Changing a helical minibinder against a Xanthomonadales phage-related protein

The site on this target, a phage-related protein from Xanthomonadales, posed a problem of mixed chemistry. Its helices presented leucines and isoleucines interspersed with histidines, glutamates and a lysine, so a binder had to cover greasy surface while accommodating the polar groups beside it. The starting design was an 87-residue minibinder that laid two helices against this site.

Target sequence: MTRESGLNDVHIDHIFAIELALEGLLPLLIDASPKRNEAIALLQTWAELETSKYEEIQLGELANTVLKRVHSMR

Starting binder sequence: SSERVRVLRRAYDKLLRALENLKPEWRRLIRRLYEEFAEAGEDDEDFEEALEEFVEMFSGRMKVTQQALDLFEELLEDLEEEEEEDD

Computed backbone of the complex, before any changes:
Amino acid sequence: MTRESGLNDVHIDHIFAIELALEGLLPLLIDASPKRNEAIALLQTWAELETSKYEEIQLGELANTVLKRVHSMR
Amino acid sequence: SSERVRVLRRAYDKLLRALENLKPEWRRLIRRLYEEFAEAGEDDEDFEEALEEFVEMFSGRMKVTQQALDLFEELLEDLEEEEEEDD
């Protein structure tokens, strides 16, 4: 991150960093949870949204990433 | 294990703080972008539409991040309740 990137670039980098951390940590939490199957079902619902809205598409992409990682732990 | 739960709680606290710090910065960015567009004085409908789409995309991504964080905390609370029963 550079000072010459502008304010817009800093905000984008920060939100991506938070999302990357969540994508890495959520699988660990889900796998350990007594509600593992419920969490997987919720993520499948997010991944299967039929939409053209940006936030719903992004939610589905996050859900698919987390689901892939949870499944790879087994 | 209880150590893994404690690490996850600390991670959640840091991620929540980061997201909450980002919200006022994002609001200031939105205000500045619209102020700069207004100062240009141009009636450029295509540029205004592009600006609105950018604002919607980033705001939507923040909402997605919040939803994932809410799920994180819900599952974390369940694990913490199990740890408290062992004490």
């Amino acid at each position: 991150m550079t000072r010459e990137s502008g304010l817009n670039d800093v905000h984008i980098d920060h939100i991506f960093a938070i999302e990357l951390a969540l994508e890495g940590l959520l699988p660990l939490l889900i796998d350990a949870s007594p509600k593992r199957n419920e969490a997987i079902a919720l993520l499948q619902t997010w991944a299967e949204l039929e939409t053209s809205k940006y936030e719903e598409i992004q939610l589905g992409e996050l859900a698919n990433t987390v689901l892939k990682r949870v499944h790879s732990m087994r | 294990s209880s150590e893994r739960v404690r690490v996850l709680r600390r991670a959640y606290d840091k991620l929540l703080r980061a997201l909450e710090n980002l919200k006022p910065e994002w609001r200031r960015l939105i205000r500045r972008l619209y102020e700069e567009f207004a100062e240009a004085g141009e009636d450029d409908e295509d540029f205004e539409e592009a600006l609105e789409e950018f604002v919607e995309m980033f705001s939507g991504r923040m909402k997605v991040t919040q939803q994932a964080l809410d799920l994180f905390e819900e599952l974390l609370e369940d694990l913490e309740e199990e740890e408290e029963e062992d004490d």

All structures and binding outcomes here came from a structure prediction model, and none was measured. Each variant was made from the running best, initially the starting design, and compared with it. Every change was in the binder.

The first variant changed Thr65 to Tyr and was, by the model, about as likely to bind as the start. Threonine, in the second helix, had touched the target's Ile15 and Ile18 and hydrogen-bonded to its Glu19. Tyrosine kept these contacts, reached the target's Leu22 and added a hydrogen bond to the Ile15 backbone. Contacts lost elsewhere may have offset the gains, and the change was not kept.

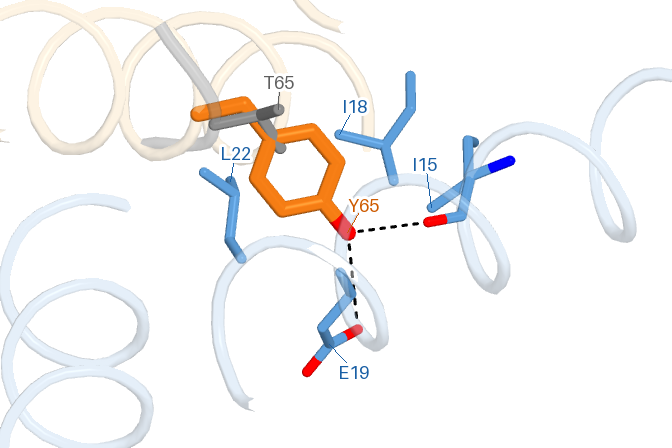
Thr65 to Tyr beside target Ile15, Ile18, Glu19 and Leu22, with the old side chain gray, the new one orange and target residues blue. The close-ups each come from a single predicted structure, whose polar contacts are dashed; the text goes by what most predictions agree on, which may be fewer bonds.

Changing Leu22 to Ile, Glu53 to Ala and Gly60 to Arg made binding less likely in the model. The binder's Leu22, in the first helix, had rested on the target's His11, His14 and Ile15, and isoleucine lost His11. Position 53 had no steady contact either way, while Arg60 reached the target's Tyr54 and Glu55. Isoleucine's branching near the backbone may have fitted poorly, but the changes could not be separated.

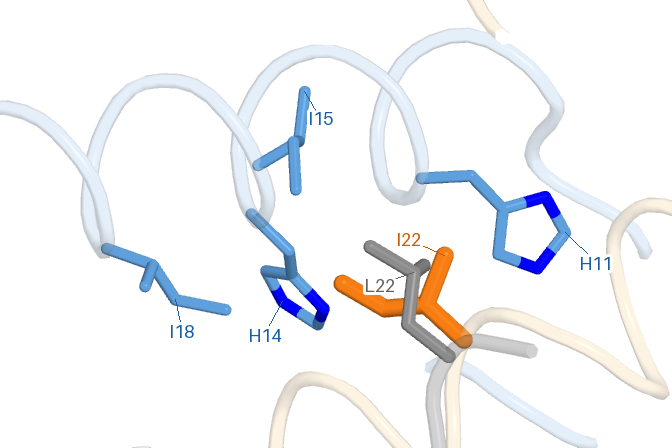
Leu22 to Ile beside target His11, His14, Ile15 and Ile18.

Thr65 to Arg with Glu82 to Trp also lowered the predicted likelihood of binding. Arginine formed a salt bridge with the target's Glu19 and a hydrogen bond to its Ile15 backbone, and tryptophan lay on the target's Pro34 as glutamate had. These favorable-looking contacts did not explain the result, although others, including binder Leu69 on target Leu22, disappeared.

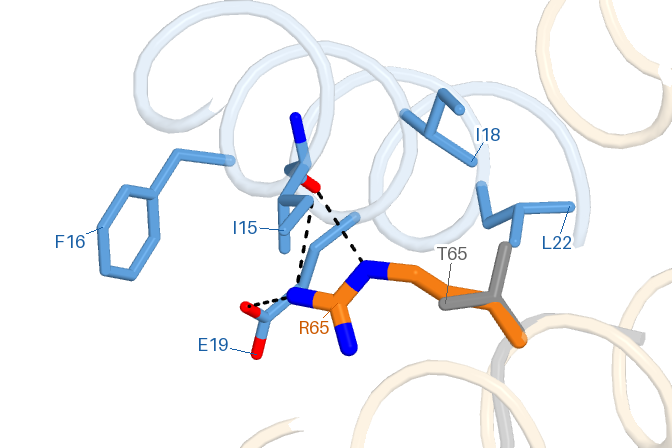
Thr65 to Arg beside target Ile15, Phe16, Ile18, Glu19 and Leu22.

A variant with Leu8 to Asn, Glu25 to Ile and Glu53 to Thr was less likely to bind, by the model. Position 8 still only grazed the target's Leu29, position 25 still met its His11, and position 53 remained free. The effect may have been indirect, since binder Phe58 lost target Ile15 and binder Leu79 lost target Ala32.

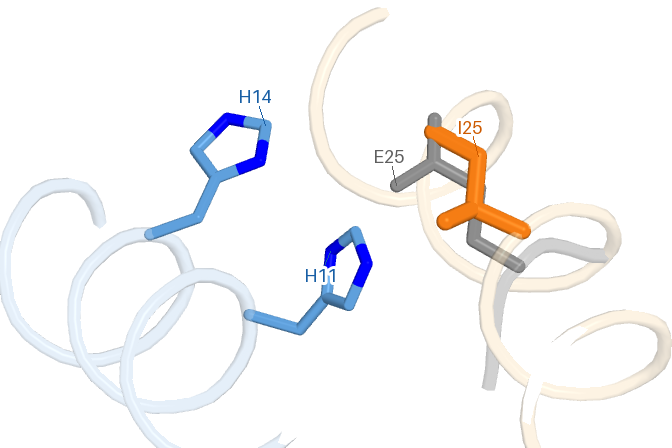
Glu25 to Ile beside target His11 and His14.

With Leu75 to Phe alone, the model found binding far less likely. Leucine had nestled among the target's Leu29, Ile30 and Ala39. Phenylalanine kept Ala39 but exchanged the other two for the loop residues Ser33 and Lys35, and binder Leu79 also lost target Leu29. The rigid ring apparently did not fit this aliphatic pocket, so hydrophobicity alone was not enough.

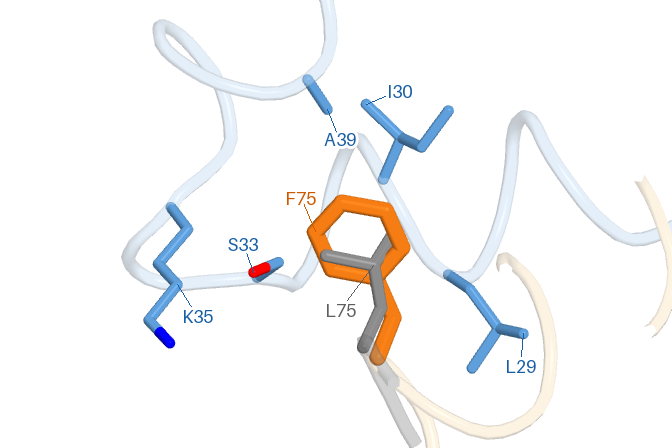
Leu75 to Phe beside target Leu29, Ile30, Ser33, Lys35 and Ala39.

Glu25 to Gln together with Leu75 to Lys was far less likely to bind, and the model could not place the binder reliably. Glu25 had touched the target's His11, and glutamine was a mild substitution. Lysine put a charge where leucine had filled a greasy pocket, making it the likelier, though unproven, cause.

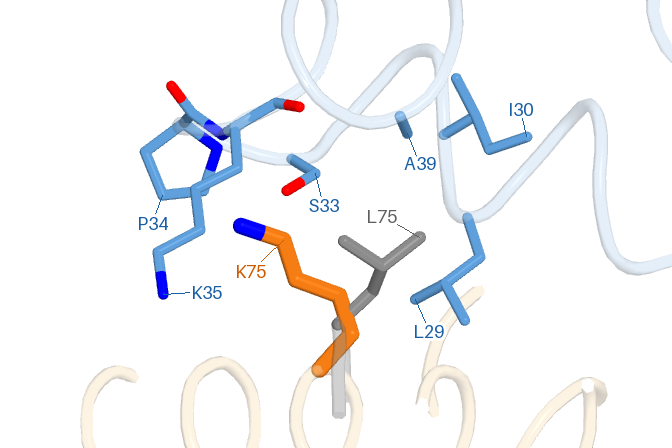
Leu75 to Lys, with the variant laid onto the earlier design's pose, beside target Leu29, Ile30, Ser33, Pro34, Lys35 and Ala39.

Arg61 to Ser left the predicted chance of binding about level. Arginine had lain along the target's Phe16, Glu19 and Gln58, with a salt bridge to Glu19, whereas serine only hydrogen-bonded to Gln58. The bridge thus seemed dispensable, perhaps because pairing charges barely repaid the cost of removing their water. Arginine stayed in the running best.

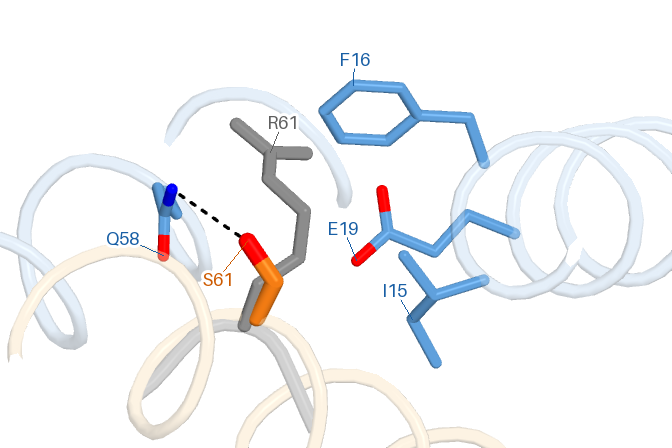
Arg61 to Ser beside target Ile15, Phe16, Glu19 and Gln58.

The model saw little difference when Leu79 was changed to Met. Leucine had touched the target's Leu29 and Ala32, and methionine held only Leu29. This position, late in the second helix, appeared to tolerate another flexible hydrophobic side chain, but the change was not carried forward.

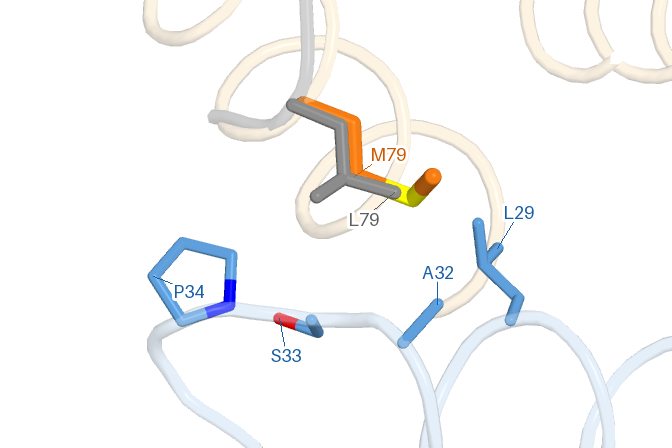
Leu79 to Met beside target Leu29, Ala32, Ser33 and Pro34.

Combining Leu19 to Trp, Leu75 to Arg and Leu79 to Ile made binding far less likely by the model, which gave no trustworthy arrangement of the chains. Binder Leu19 had only brushed the target's Ile15 and Ile18, while Leu75 and Leu79 had shared its Leu29. A charge at position 75 was again a plausible cause, though tryptophan's bulk or isoleucine's branching could have contributed.

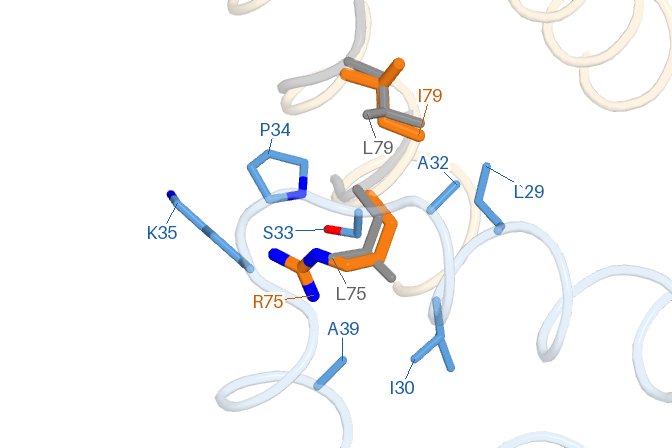
Leu75 to Arg and Leu79 to Ile beside target Leu29, Ile30, Ala32, Ser33, Pro34, Lys35 and Ala39.

Binding was predicted to be less likely with Leu19 to Lys, Phe54 to Thr and Phe58 to Glu. Position 19 remained marginal, and threonine lost the contact Phe54 had made with the target's Asn8. Phe58 had covered the target's His11, Ile12 and Ile15, which glutamate scarcely reached. Uncovering this largely nonpolar patch probably mattered, though no change was tested alone.

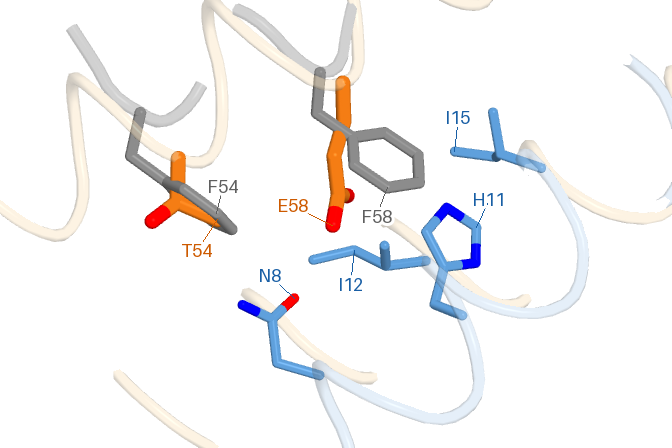
Phe58 to Glu and Phe54 to Thr beside target Asn8, His11, Ile12 and Ile15.

Met57 to Arg with Phe72 to Tyr was more likely to bind, by the model, and became the running best. Arginine lay against the target's Tyr54 as methionine had, and tyrosine kept phenylalanine's contacts with the target's Leu22, Leu25, Leu26 and Leu29. Elsewhere, binder Met62 gained target Ile15 and binder Leu79 lost target Leu29. Both changes added polarity while preserving packing, but the contacts did not show which helped.

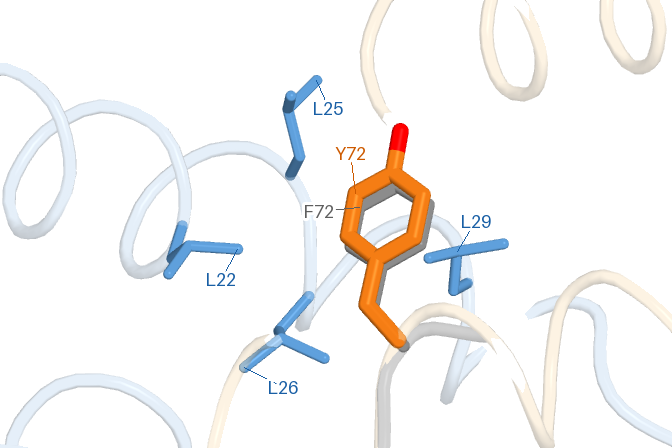
Phe72 to Tyr beside target Leu22, Leu25, Leu26 and Leu29.

After Leu15 to Asp and Ala18 to Tyr, the modelled likelihood of binding fell sharply. Leu15, in the first helix, had covered the target's Ile18, Ala21 and Leu22, and aspartate made only glancing contact with them. Tyrosine met the target's Ile18 as alanine had. A short, charged side chain probably suited this nonpolar face badly, though crowding by tyrosine remained possible.

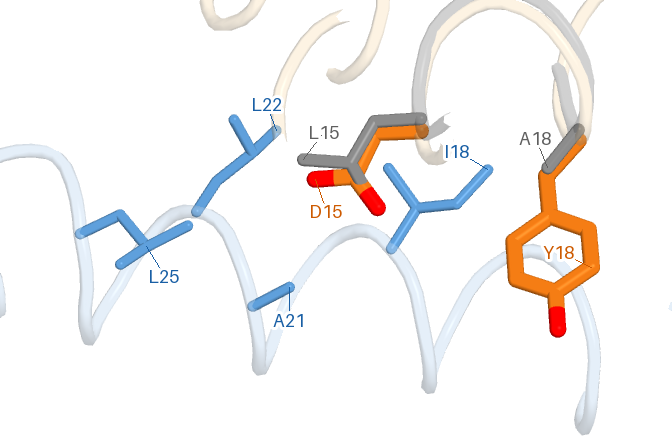
Leu15 to Asp and Ala18 to Tyr beside target Ile18, Ala21, Leu22 and Leu25.

Phe37 to Val was predicted to be about as likely to bind as the running best and was not kept. Neither side chain at this first-helix position made steady contact with the target, which fitted the neutral result.

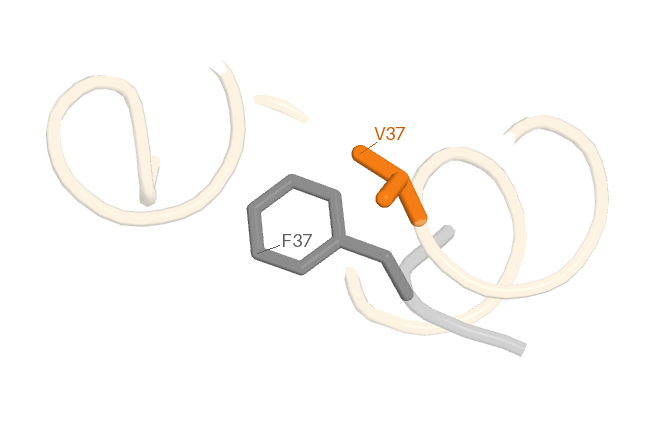
Phe37 to Val, with no target residue close enough to be drawn.

Changing Thr65 to Asn made binding more likely in the model, giving a new running best. Asparagine gave up threonine's hydrogen bond to the target's Glu19, formed one to its Ile15 backbone, and touched its Ile18, Glu19 and Leu22. Tyrosine and arginine had made that backbone bond too, so the bond alone could not explain the gain. The compact amide may have supplied it with less disturbance, and binder Leu19 and Trp26 also gained contacts with target Ile18 and Ile15, respectively.

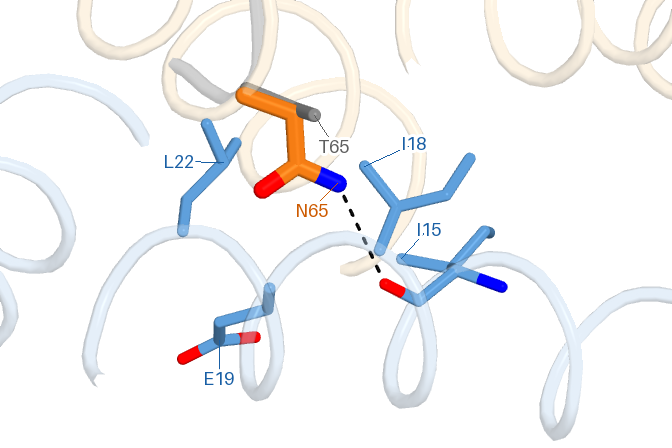
Thr65 to Asn beside target Ile15, Ile18, Glu19 and Leu22.

The variant carrying Leu22 to Ser and Ser59 to Asn came out less likely to bind in the prediction. Serine lost the target's His14 and only skimmed its His11 and Ile15, while position 59 had no steady contact before or after. The loss of leucine's nonpolar bulk was the more natural explanation.

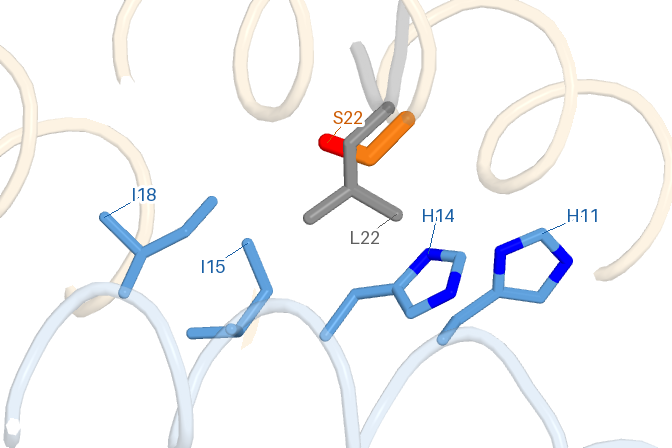
Leu22 to Ser beside target His11, His14, Ile15 and Ile18.

Leu8 to Tyr, Gln67 to Arg and Leu69 to Glu together were far less likely to bind, by the model, and left the binder's placement uncertain. The original residues had touched the target's Leu29, Leu59 and Leu22, respectively. Bringing a hydroxyl and two charges toward leucines may have been costly, but no single change could be blamed.

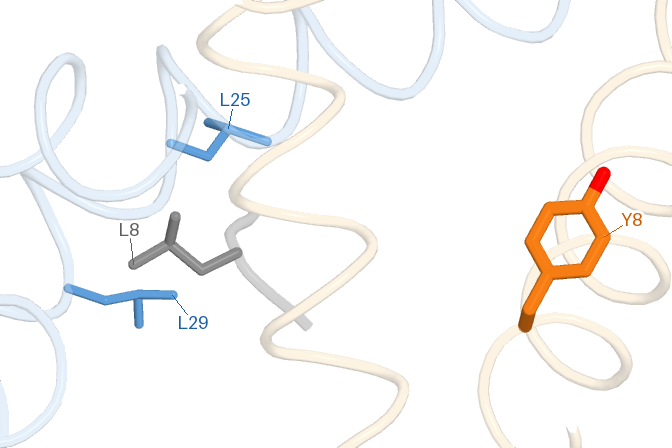
Leu8 to Tyr, with the variant laid onto the earlier design's pose, beside target Leu25 and Leu29.

For Leu22 to Ile, Arg32 to Glu and Phe54 to Leu, the model again made binding far less likely. This time isoleucine kept the target's His11, His14 and Ile15. Glutamate removed a like-charge approach to the target's Arg3, and position 54 shifted from the target's Ile12 to its Leu7. Binder Trp26 lost target Ile15 and binder Glu53 lost target Tyr54, but these shifts did not clearly explain so large a drop.

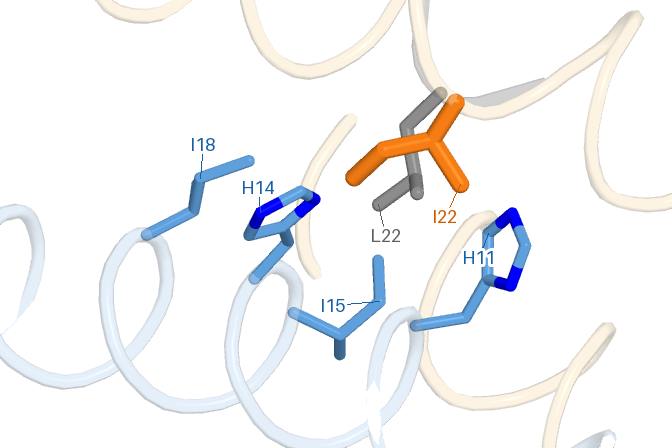
Leu22 to Ile beside target His11, His14, Ile15 and Ile18.

Leu69 to Ala with Tyr72 to Ala left binding about equally likely in the model. Ala69 hardly reached the target's Leu22, and Ala72 kept its Leu26 but lost Leu25 and Leu29. Binder Leu8 and Tyr12 picked up target Leu28 and Leu25, perhaps compensating. Bulk at 69 and 72 thus seemed less essential than their contacts had suggested. Neither change was kept.

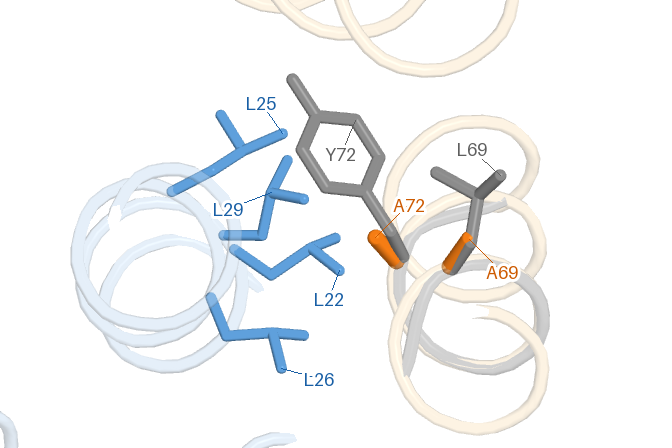
Tyr72 to Ala and Leu69 to Ala beside target Leu22, Leu25, Leu26 and Leu29.

A variant with Leu8 to Phe, Lys63 to Arg and Asp78 to Ala was more likely to bind, by the model, and became the running best. Phenylalanine extended the contact with the target's Leu29 to Leu28. Arginine kept the salt bridge to the target's Glu55 and also lay against it. Alanine stayed on the target's Pro34 and Lys35 but lost the bridge to Lys35, which binder Glu74 took up. Broader packing may have helped, though the credit could not be divided.

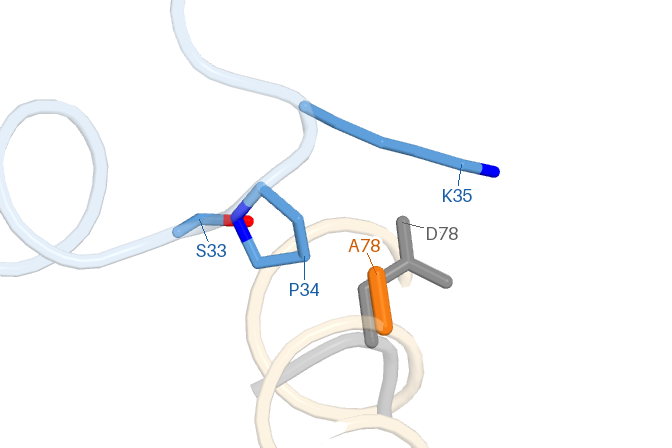
Asp78 to Ala beside target Ser33, Pro34 and Lys35.

That variant was the best overall, carrying Leu8 to Phe, Met57 to Arg, Lys63 to Arg, Thr65 to Asn, Phe72 to Tyr and Asp78 to Ala. The model was confident of its interface and found it far more likely to bind than the start.

Final binder sequence: SSERVRVFRRAYDKLLRALENLKPEWRRLIRRLYEEFAEAGEDDEDFEEALEEFVERFSGRMRVNQQALDLYEELLEALEEEEEEDD

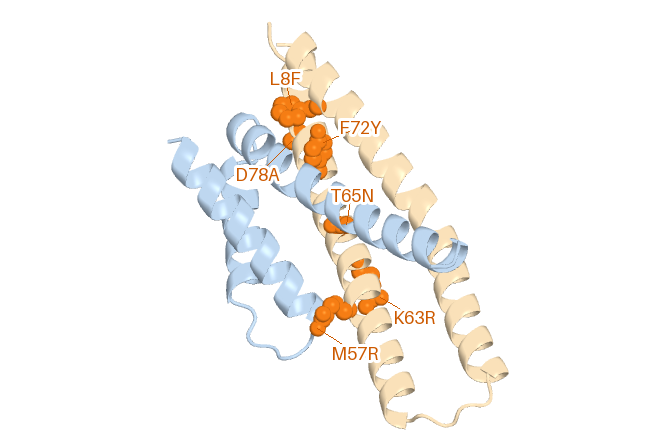
The whole final complex, with the target pale blue, the binder pale orange and side chains that differ from the start as orange spheres.

The predictions favored a well-fitted hydrophobic interface with a few polar partners. The clearest single-change evidence supported leucine at binder position 75, against the target's Leu29, Ile30 and Ala39, and asparagine at 65, bonded to the target's Ile15 backbone. Combined changes suggested keeping binder Leu15 on target Ala21 and Leu22, binder Leu22 on target His11, His14 and Ile15, and binder Phe54 and Phe58 around target Ile12. The binder's Phe8, Arg57, Arg63, Tyr72 and Ala78 were favored only in groups, while positions 37, 61, 69, 72 and 79 tolerated the substitutions that left predicted binding level. The model argued against a ring at 75 and, less directly, against charges at 15, 58 or 75 and serine or isoleucine at 22. Extra contacts or salt bridges did not by themselves make predicted binding more likely.